# Mutating a minibinder against a Gp49 family protein

The target is a Gp49 family protein from Endozoicomonadaceae.

Target sequence: MGEQIDFDHEHIKKLIKSEKYIFHGMTTICILTLGFGHRLVGQGHCLSQHRYDKQIGKDAARADAMSQLYAKESYRLQYRPPVV

Starting minibinder: MSFFDIIRFLRLIPFFSDEELNRLIKHLKEKGDDEFLKQLLSEATKEYNEFKNFVKKNKSNFPKFFKRSLEIRSKFIEYLKEILKERKKEKKKN

Folding the sequences together gives this model.
């Protein structure tokens, strides 16, 4: 039976070598470092009009970077190199 | 907060861990007014239905990731509904 290409959050987590967070005002930046030094940058903005929450900003920034990583990994797994 | 900020945020929900989702819901319960939560629920429900239809048409792509996305989007929606139901009951006691 042919294996369908599939992945989950555990696969994505294994691609991440480190996480760094930068906090500036109500904006949070998450920098995910991948293998070979490649980086993805996510950003989180205050959702609440009345109060900034640092942890929610951090969580959102991480999720934003993860969404980008998911998109790149899903493309890579479906791409088939040309036959030469 | 603009409409585009809400849509952008809702597209991040599937990438939250369960712990991150729980923190978000606690925050919304403590800080979100009714009009904001109703708007969030309306848009989250729309996005969930669109994604569910997409998954039905493409059910073989990445089933583990799509299943997770459906689950966490559904959990978020149910939590919002529970907050609003609780607030409606409390208003009727007055």
């Amino acid at each position: 039976m042919g294996e369908q290409i599939d992945f989950d959050h555990e696969h994505i987590k294994k691609l991440i070598k480190s996480e760094k967070y930068i906090f500036h005002g109500m904006t949070t930046i998450c920098i995910l470092t991948l293998g070979f030094g490649h980086r993805l940058v996510g950003q989180g903005h205050c959702l609440s009009q009345h109060r900034y929450d640092k942890q929610i900003g951090k969580d959102a920034a991480r999720a934003d970077a993860m969404s980008q990583l998911y998109a790149k990994e899903s493309y890579r797994l479906q791409y088939r190199p040309p036959v030469v | 907060m603009s409409f585009f900020d809400i849509i952008r945020f809702l597209r991040l929900i599937p990438f939250f861990s369960d712990e991150e989702l729980n923190r978000l819901i606690k925050h919304l319960k403590e800080k979100g007014d009714d009009e904001f939560l109703k708007q969030l629920l309306s848009e989250a429900t729309k996005e969930y239905n669109e994604f569910k239809n997409f998954v039905k048409k493409n059910k073989s792509n990445f089933p583990k990731f799509f299943k997770r996305s459906l689950e966490i989007r559904s959990k978020f929606i149910e939590y919002l509904k529970e907050i609003l139901k609780e607030r409606k009951k409390e208003k009727k006691k007055n």

All structures and binding effects here are computed predictions, and none is measured.

## Step 1: M1I, H27R and K64N

If the binder is mutated by M1I, H27R and K64N, it is predicted to bind less strongly. Arg27, on binder helix 2, adds a salt bridge to target Asp53, and Ile1 reaches target Ser48. On helix 4, however, Asn64 loses the backbone hydrogen bond that Lys64 makes to target Asp6, and binder Lys31 leaves target Arg51. These losses may outweigh the gains. The starting sequence remains the working design.

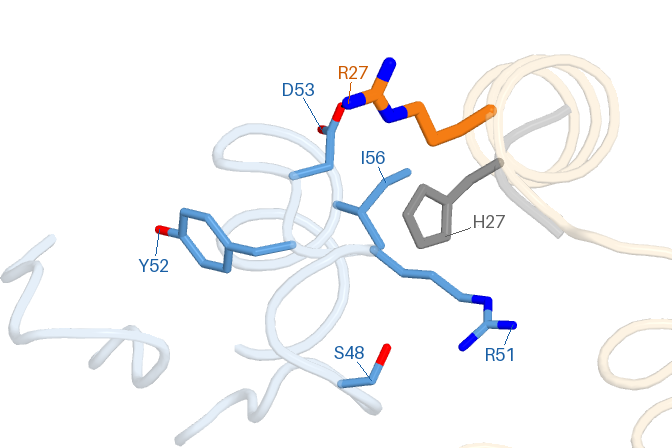
H27R, with the old side chain gray, the new one orange, and target residues including Arg51, Asp53 and Ile56 blue. Only one of the repeated predictions is pictured each time, with dashes for its possible hydrogen bonds; the description keeps to bonds found in a majority of the models.

## Step 2: L12F, R23L and L24M

The L12F, R23L and L24M variant is expected to be far less able to bind, and it has no reliable pose. In the working design, Leu12 on helix 1 fits against target Ala60, Ala63 and Asp64, Arg23 pairs with target Asp59, and Leu24 touches target Ile56. Crowding at position 12 or removal of the salt bridge could be responsible. The mutations are dropped.

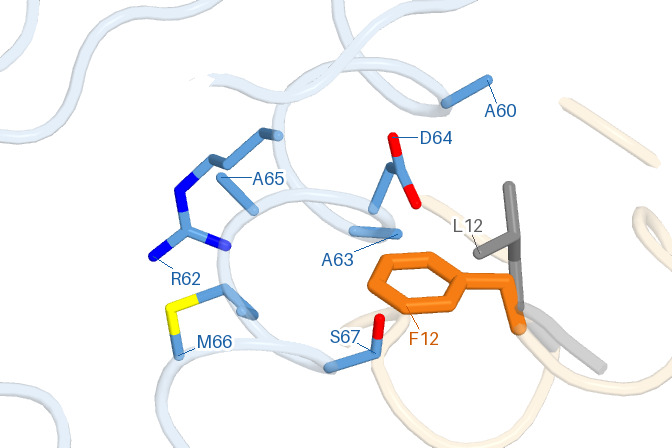
L12F laid onto the earlier pose, near target Ala60, Ala63 and Asp64.

## Step 3: L12I, N61L and F65A

The computed verdict on L12I, N61L and F65A is roughly unchanged binding. Ile12 keeps the leucine's contacts, while Leu61 loses a backbone hydrogen bond to target Gln4. On helix 4, Phe65 covers target Phe7, Asp8, His9 and Tyr70; Ala65 retains only Phe7 but forms a backbone hydrogen bond with it. The binder's ring thus seems dispensable, although the working design stays as it is.

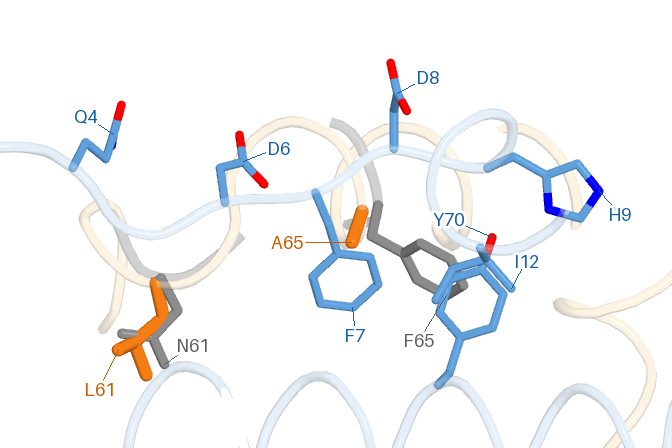
F65A and N61L, with target Gln4, Phe7, His9 and Tyr70.

## Step 4: E20N, K31Q and P63H

In the E20N, K31Q and P63H variant, modelled recognition of the target is poorer. Glu20, on helix 2, sits near the like charge of target Asp59 but forms a salt bridge with target Arg62. Neutral asparagine removes both effects, possibly at a net cost. Gln31 and His63 also loosen contact with target Arg51 and Asp6, respectively. None is kept.

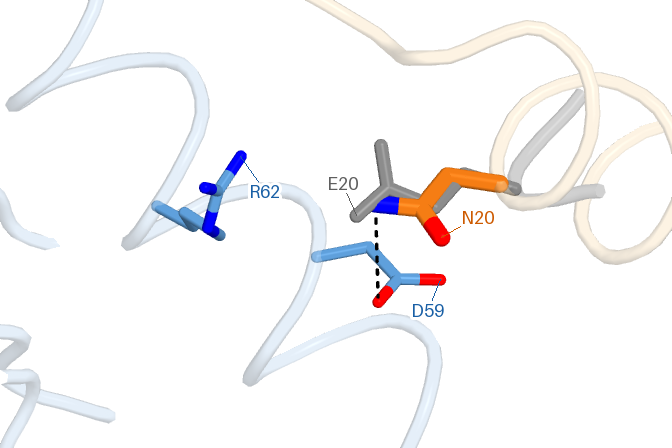
E20N beside target Asp59 and Arg62.

## Step 5: M1L, F15N and K64V

What M1L, F15N and K64V do to predicted binding is weaken it greatly. Phe15, on helix 1, spreads over target Ala63, Met66, Ser67 and Tyr70. The small, polar Asn15 hydrogen-bonds to the Ala63 backbone but misses Met66 and Tyr70, probably sacrificing hydrophobic burial. Val64 loses the hydrogen bond to target Asp6, while Leu1 still touches target Leu47. The working design is unchanged.

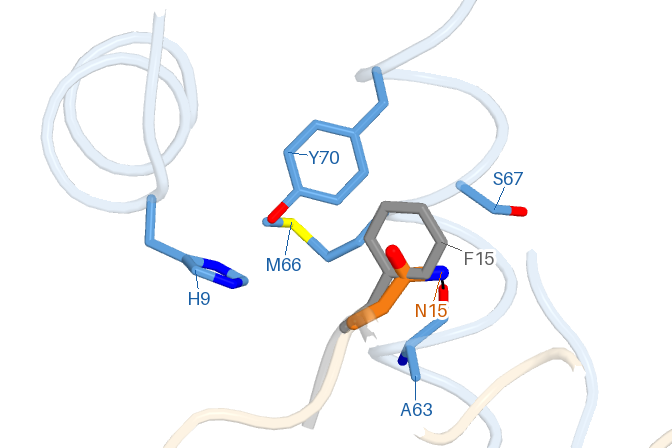
F15N, with target Ala63, Met66, Ser67 and Tyr70.

## Step 6: E20N, F36W and F65Q

With E20N, F36W and F65Q, the binder is expected to bind less strongly. Trp36, on helix 3, adds contact with target Gln49. Gln65 gives up target Asp8 and His9 but hydrogen-bonds to Ser74. Asn20 again lacks the salt bridge to target Arg62, which makes that loss a plausible cause, though it is not isolated. The variant is set aside.

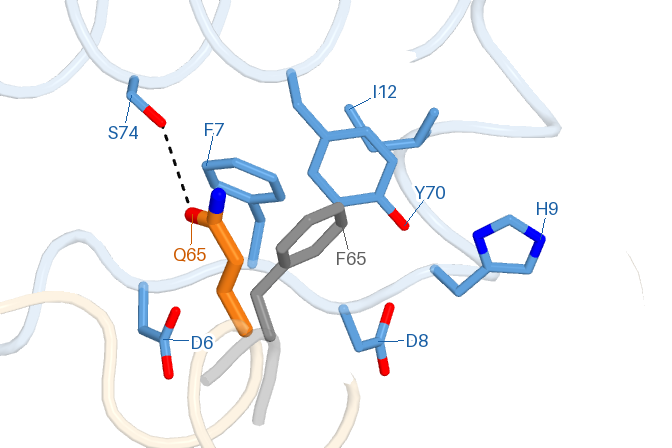
F65Q among target Phe7, Tyr70 and Ser74.

## Step 7: E20K, N61F and F65Y

E20K, N61F and F65Y are predicted to leave the binder much less able to bind. Lys20 carries a positive charge and cannot pair with target Arg62. Phe61 merely grazes target Gln4, without the former hydrogen bond, and Tyr65 keeps only target Tyr70. The damage appears to be spread across the interface, and the mutations are discarded.

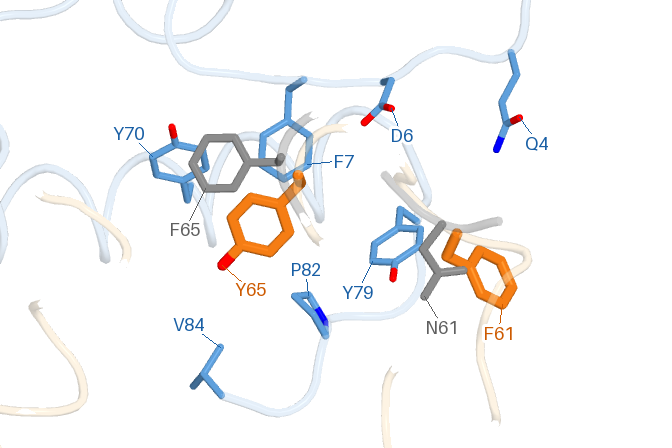
F65Y and N61F, with target Gln4, Phe7 and Tyr70.

## Step 8: P14N, F15H and F65R

The verdict on P14N, F15H and F65R is sharply reduced predicted binding, with no dependable model of the complex. Pro14 only brushes target His9, but Phe15 and Phe65 both rest on target Tyr70. Polar replacements may suit that aromatic surface poorly, although there are no new contacts to confirm this. The working design stands.

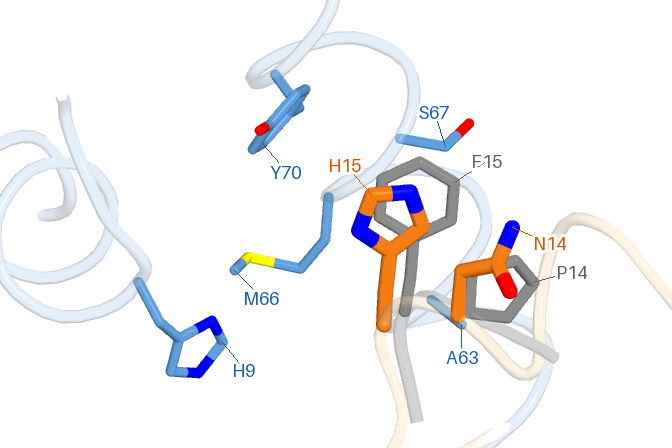
F15H and P14N near target His9, Met66 and Tyr70.

## Step 9: R8F, F15M and F16Y

In the R8F, F15M and F16Y variant, recognition is computed to be poorer. Met15 reaches the same target residues as the phenylalanine, while Tyr16 loses target Ala60. The clearest change is at position 8 on helix 1, where phenylalanine can reproduce neither the arginine's salt bridge to target Asp64 nor its hydrogen bond to the target Gln43 backbone. Nothing is carried forward.

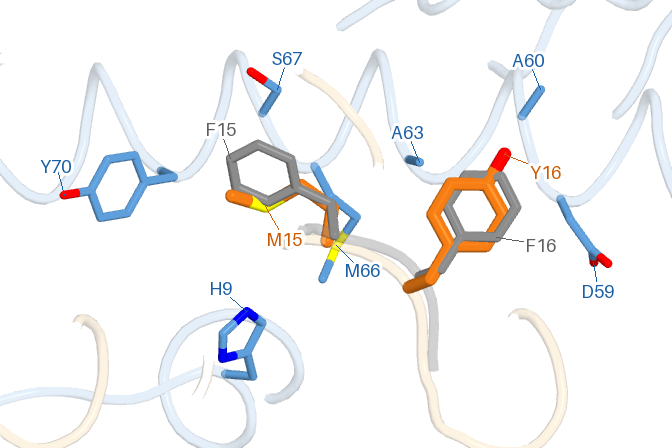
F15M and F16Y, with target Asp59, Ala60, Ala63 and Tyr70.

## Step 10: F15T, F62H and K64H

The modelled effect of F15T, F62H and K64H is to weaken binding severely, leaving the binder's placement uncertain. Threonine is probably too short to span the target helix as Phe15 does. Histidines replace both Phe62, a loop residue lying against target Ile5, Phe7 and Ser74, and Lys64, which lies by the target's acidic Asp6 and Asp8. This variant is also dropped.

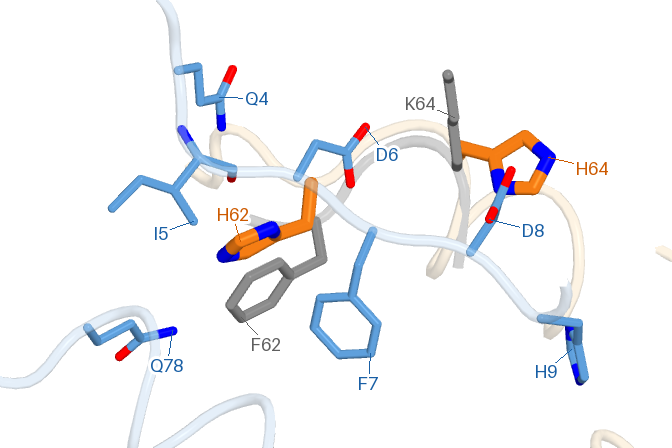
F62H and K64H laid onto the earlier pose, by target Ile5, Asp6, Phe7 and Asp8.

## Step 11: F9Y, K31Q and F65V

If the binder takes F9Y, K31Q and F65V, it is predicted to bind more strongly. Tyr9, on helix 1, keeps target Leu47 and extends to Ala60. Val65 holds target Phe7 and Tyr70 with a compact nonpolar side chain, and binder Asn61 gains contact with target Ile5. Gln31 scarcely reaches target Arg51. Better fit at position 9 or 65 may explain the gain, but neither is tested alone. This variant becomes the working design.

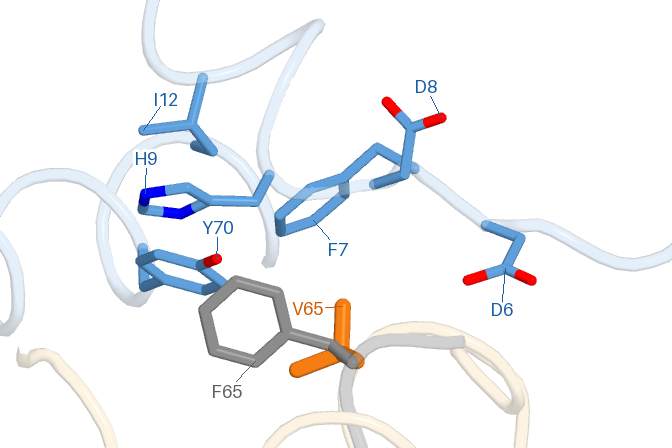
F65V, with target Phe7, Asp8, His9 and Tyr70.

## Step 12: F15I, E20V and F62L

The F15I, E20V and F62L variant is expected to be far less able to bind than the new working design, and it yields no trustworthy pose. Val20 cannot form the salt bridge to target Arg62. Positions 15 and 62 stay hydrophobic but lose their broad rings, of which Phe62 now also reaches target Gln78. Charge and shape could both contribute. The mutations are not kept.

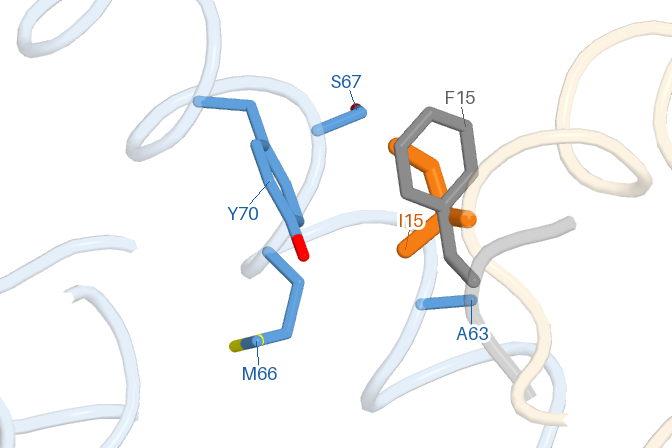
F15I beside target Ala63, Met66, Ser67 and Tyr70.

## Step 13: L24R, K64L and R68A

For L24R, K64L and R68A, the computed verdict is greatly reduced binding, without a settled pose. Arg24 puts a charge where leucine meets the nonpolar target Ile56, Leu64 removes a charge beside target Asp6, and Ala68 shortens the side chain that touches target His9. Any of these could be costly. The working design remains that of step 11.

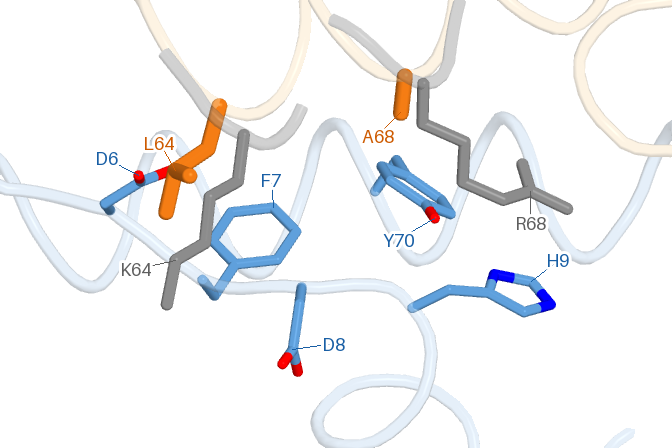
K64L and R68A laid onto the earlier pose, near target Asp6, Asp8 and His9.

## Step 14: M1S, N61L and F62P

In the M1S, N61L and F62P variant, predicted recognition is much poorer. Ser1 lets go of target Leu47, and neither Leu61 nor Pro62 keeps a steady contact. Proline has no backbone NH to donate, and the backbone hydrogen bond to target Ile5 disappears. The loss spreads to helix 4, where Pro63 leaves target Asp6, Lys64 loses its hydrogen bond, and Val65 leaves target Tyr70. The variant is discarded.

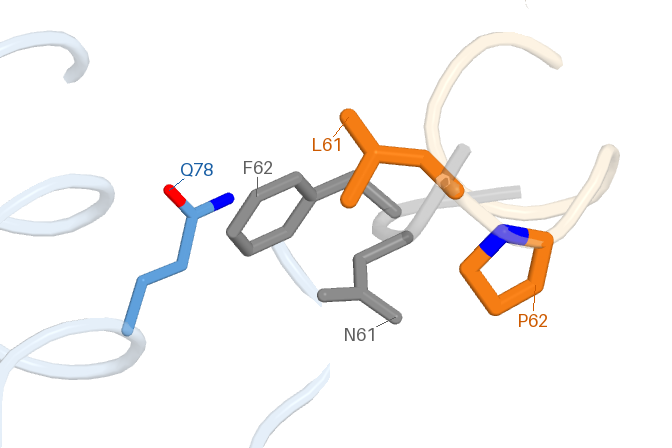
F62P and N61L near target Gln78, with the old binder laid onto the new pose.

## Step 15: D5E, F16M and E71R

What D5E, F16M and E71R are predicted to do to binding is strengthen it. Binder positions 5 and 71, on helices 1 and 4, make no steady target contact before or after. In the loop after helix 1, Met16 only skims target Ala63, against which Phe16 rests, and binder Phe36 leaves target Leu47. These changes do not explain the gain. All three mutations join the working design.

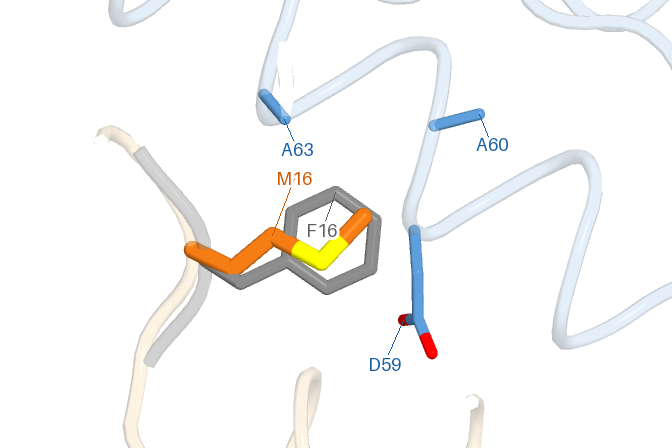
F16M, with target Asp59, Ala60 and Ala63.

## Step 16: L12I, N61L and F62P

Mutated by L12I, N61L and F62P, the binder is expected to bind about as strongly as before. Ile12 again preserves the leucine's contacts. The loop loses its hydrogen bonds to target Gln4 and Ile5, yet Pro62 stays against target Ile5 and Phe7. The same loop mutations accompany a large loss in step 14, so their effect seems to depend on the rest of the sequence. The working design does not change.

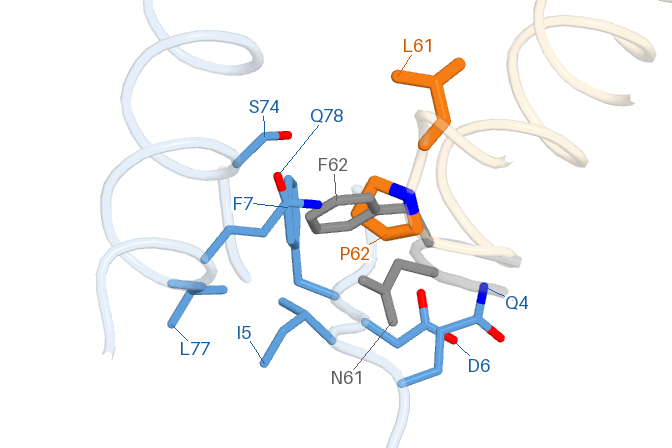
F62P and N61L, with target Gln4, Ile5, Phe7 and Gln78.

## Step 17: M1Q, E5Y and R23A

M1Q, E5Y and R23A are modelled as leaving the binder far less able to bind, and no convincing complex emerges. Met1 and Glu5 have little direct contact to lose, whereas Arg23 lies against target Gln55 and pairs with Asp59. Removing that salt bridge is a likely contributor, consistent with step 2. The mutations are dropped.

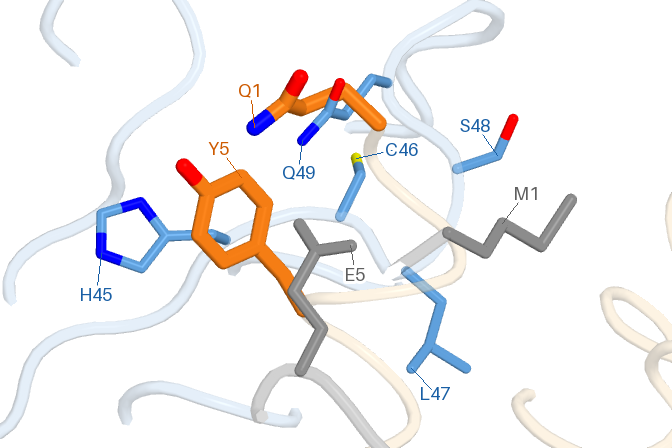
E5Y and M1Q laid onto the earlier pose, near target His45, Leu47 and Gln49.

## Step 18: F15L, P63R and K64E

The predicted verdict on F15L, P63R and K64E is greatly reduced binding. Leu15 gains target Val84 but loses Met66, and Arg63 gives up target Gln4 and Asp6. Glu64 loses the hydrogen bond to target Asp6 and may be repelled by that acidic stretch. Binder Ser60 and Asn61 lose their hydrogen bonds too, and a new one from Arg68 to target His9 apparently cannot compensate. The working design is retained.

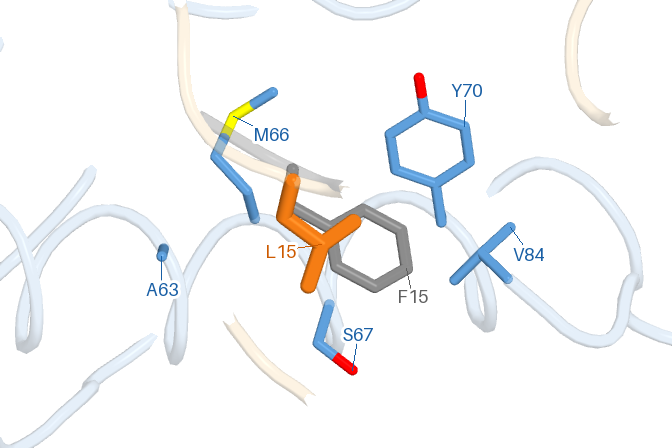
F15L, with target Ala63, Met66, Tyr70 and Val84.

## The resulting design

The best design comes from step 15. It carries D5E, F9Y, F16M, K31Q, F65V and E71R, and is predicted to bind better than the starting binder.

Final sequence: MSFFEIIRYLRLIPFMSDEELNRLIKHLKEQGDDEFLKQLLSEATKEYNEFKNFVKKNKSNFPKVFKRSLRIRSKFIEYLKEILKERKKEKKKN

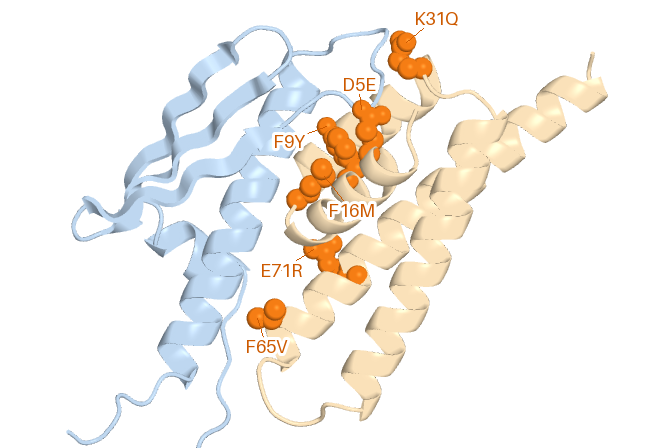
The whole final complex, with the target pale blue, the binder pale orange, and side chains that differ from the start as orange spheres.

## What this target wants from a binder

Every step combines mutations, so preferences at single positions are inferences. On binder helix 1, the predictions favor phenylalanine at 15, covering target Ala63, Met66, Ser67 and Tyr70; every variant replacing it fares worse, even with another hydrophobic residue. Position 12 accepts leucine or isoleucine, and tyrosine at 9 spans target Leu47 and Ala60.

On helix 2, they favor complementary charges, with Glu20 facing target Arg62 and Arg23 facing target Asp59, and leucine retained at 24.

Binder residues 60 to 64 follow the target's N-terminal loop through backbone hydrogen bonds. Here the predictions favor lysine at 64, beside target Asp6, and phenylalanine at 62, although proline is tolerated there in one setting. A small nonpolar side chain suffices at 65.

The changes to avoid, on these predictions, are shrinking Phe15 or making it polar, removing or reversing the charges at 20, 23 and 64, and combining mutations that peel the binder's loop away from the target.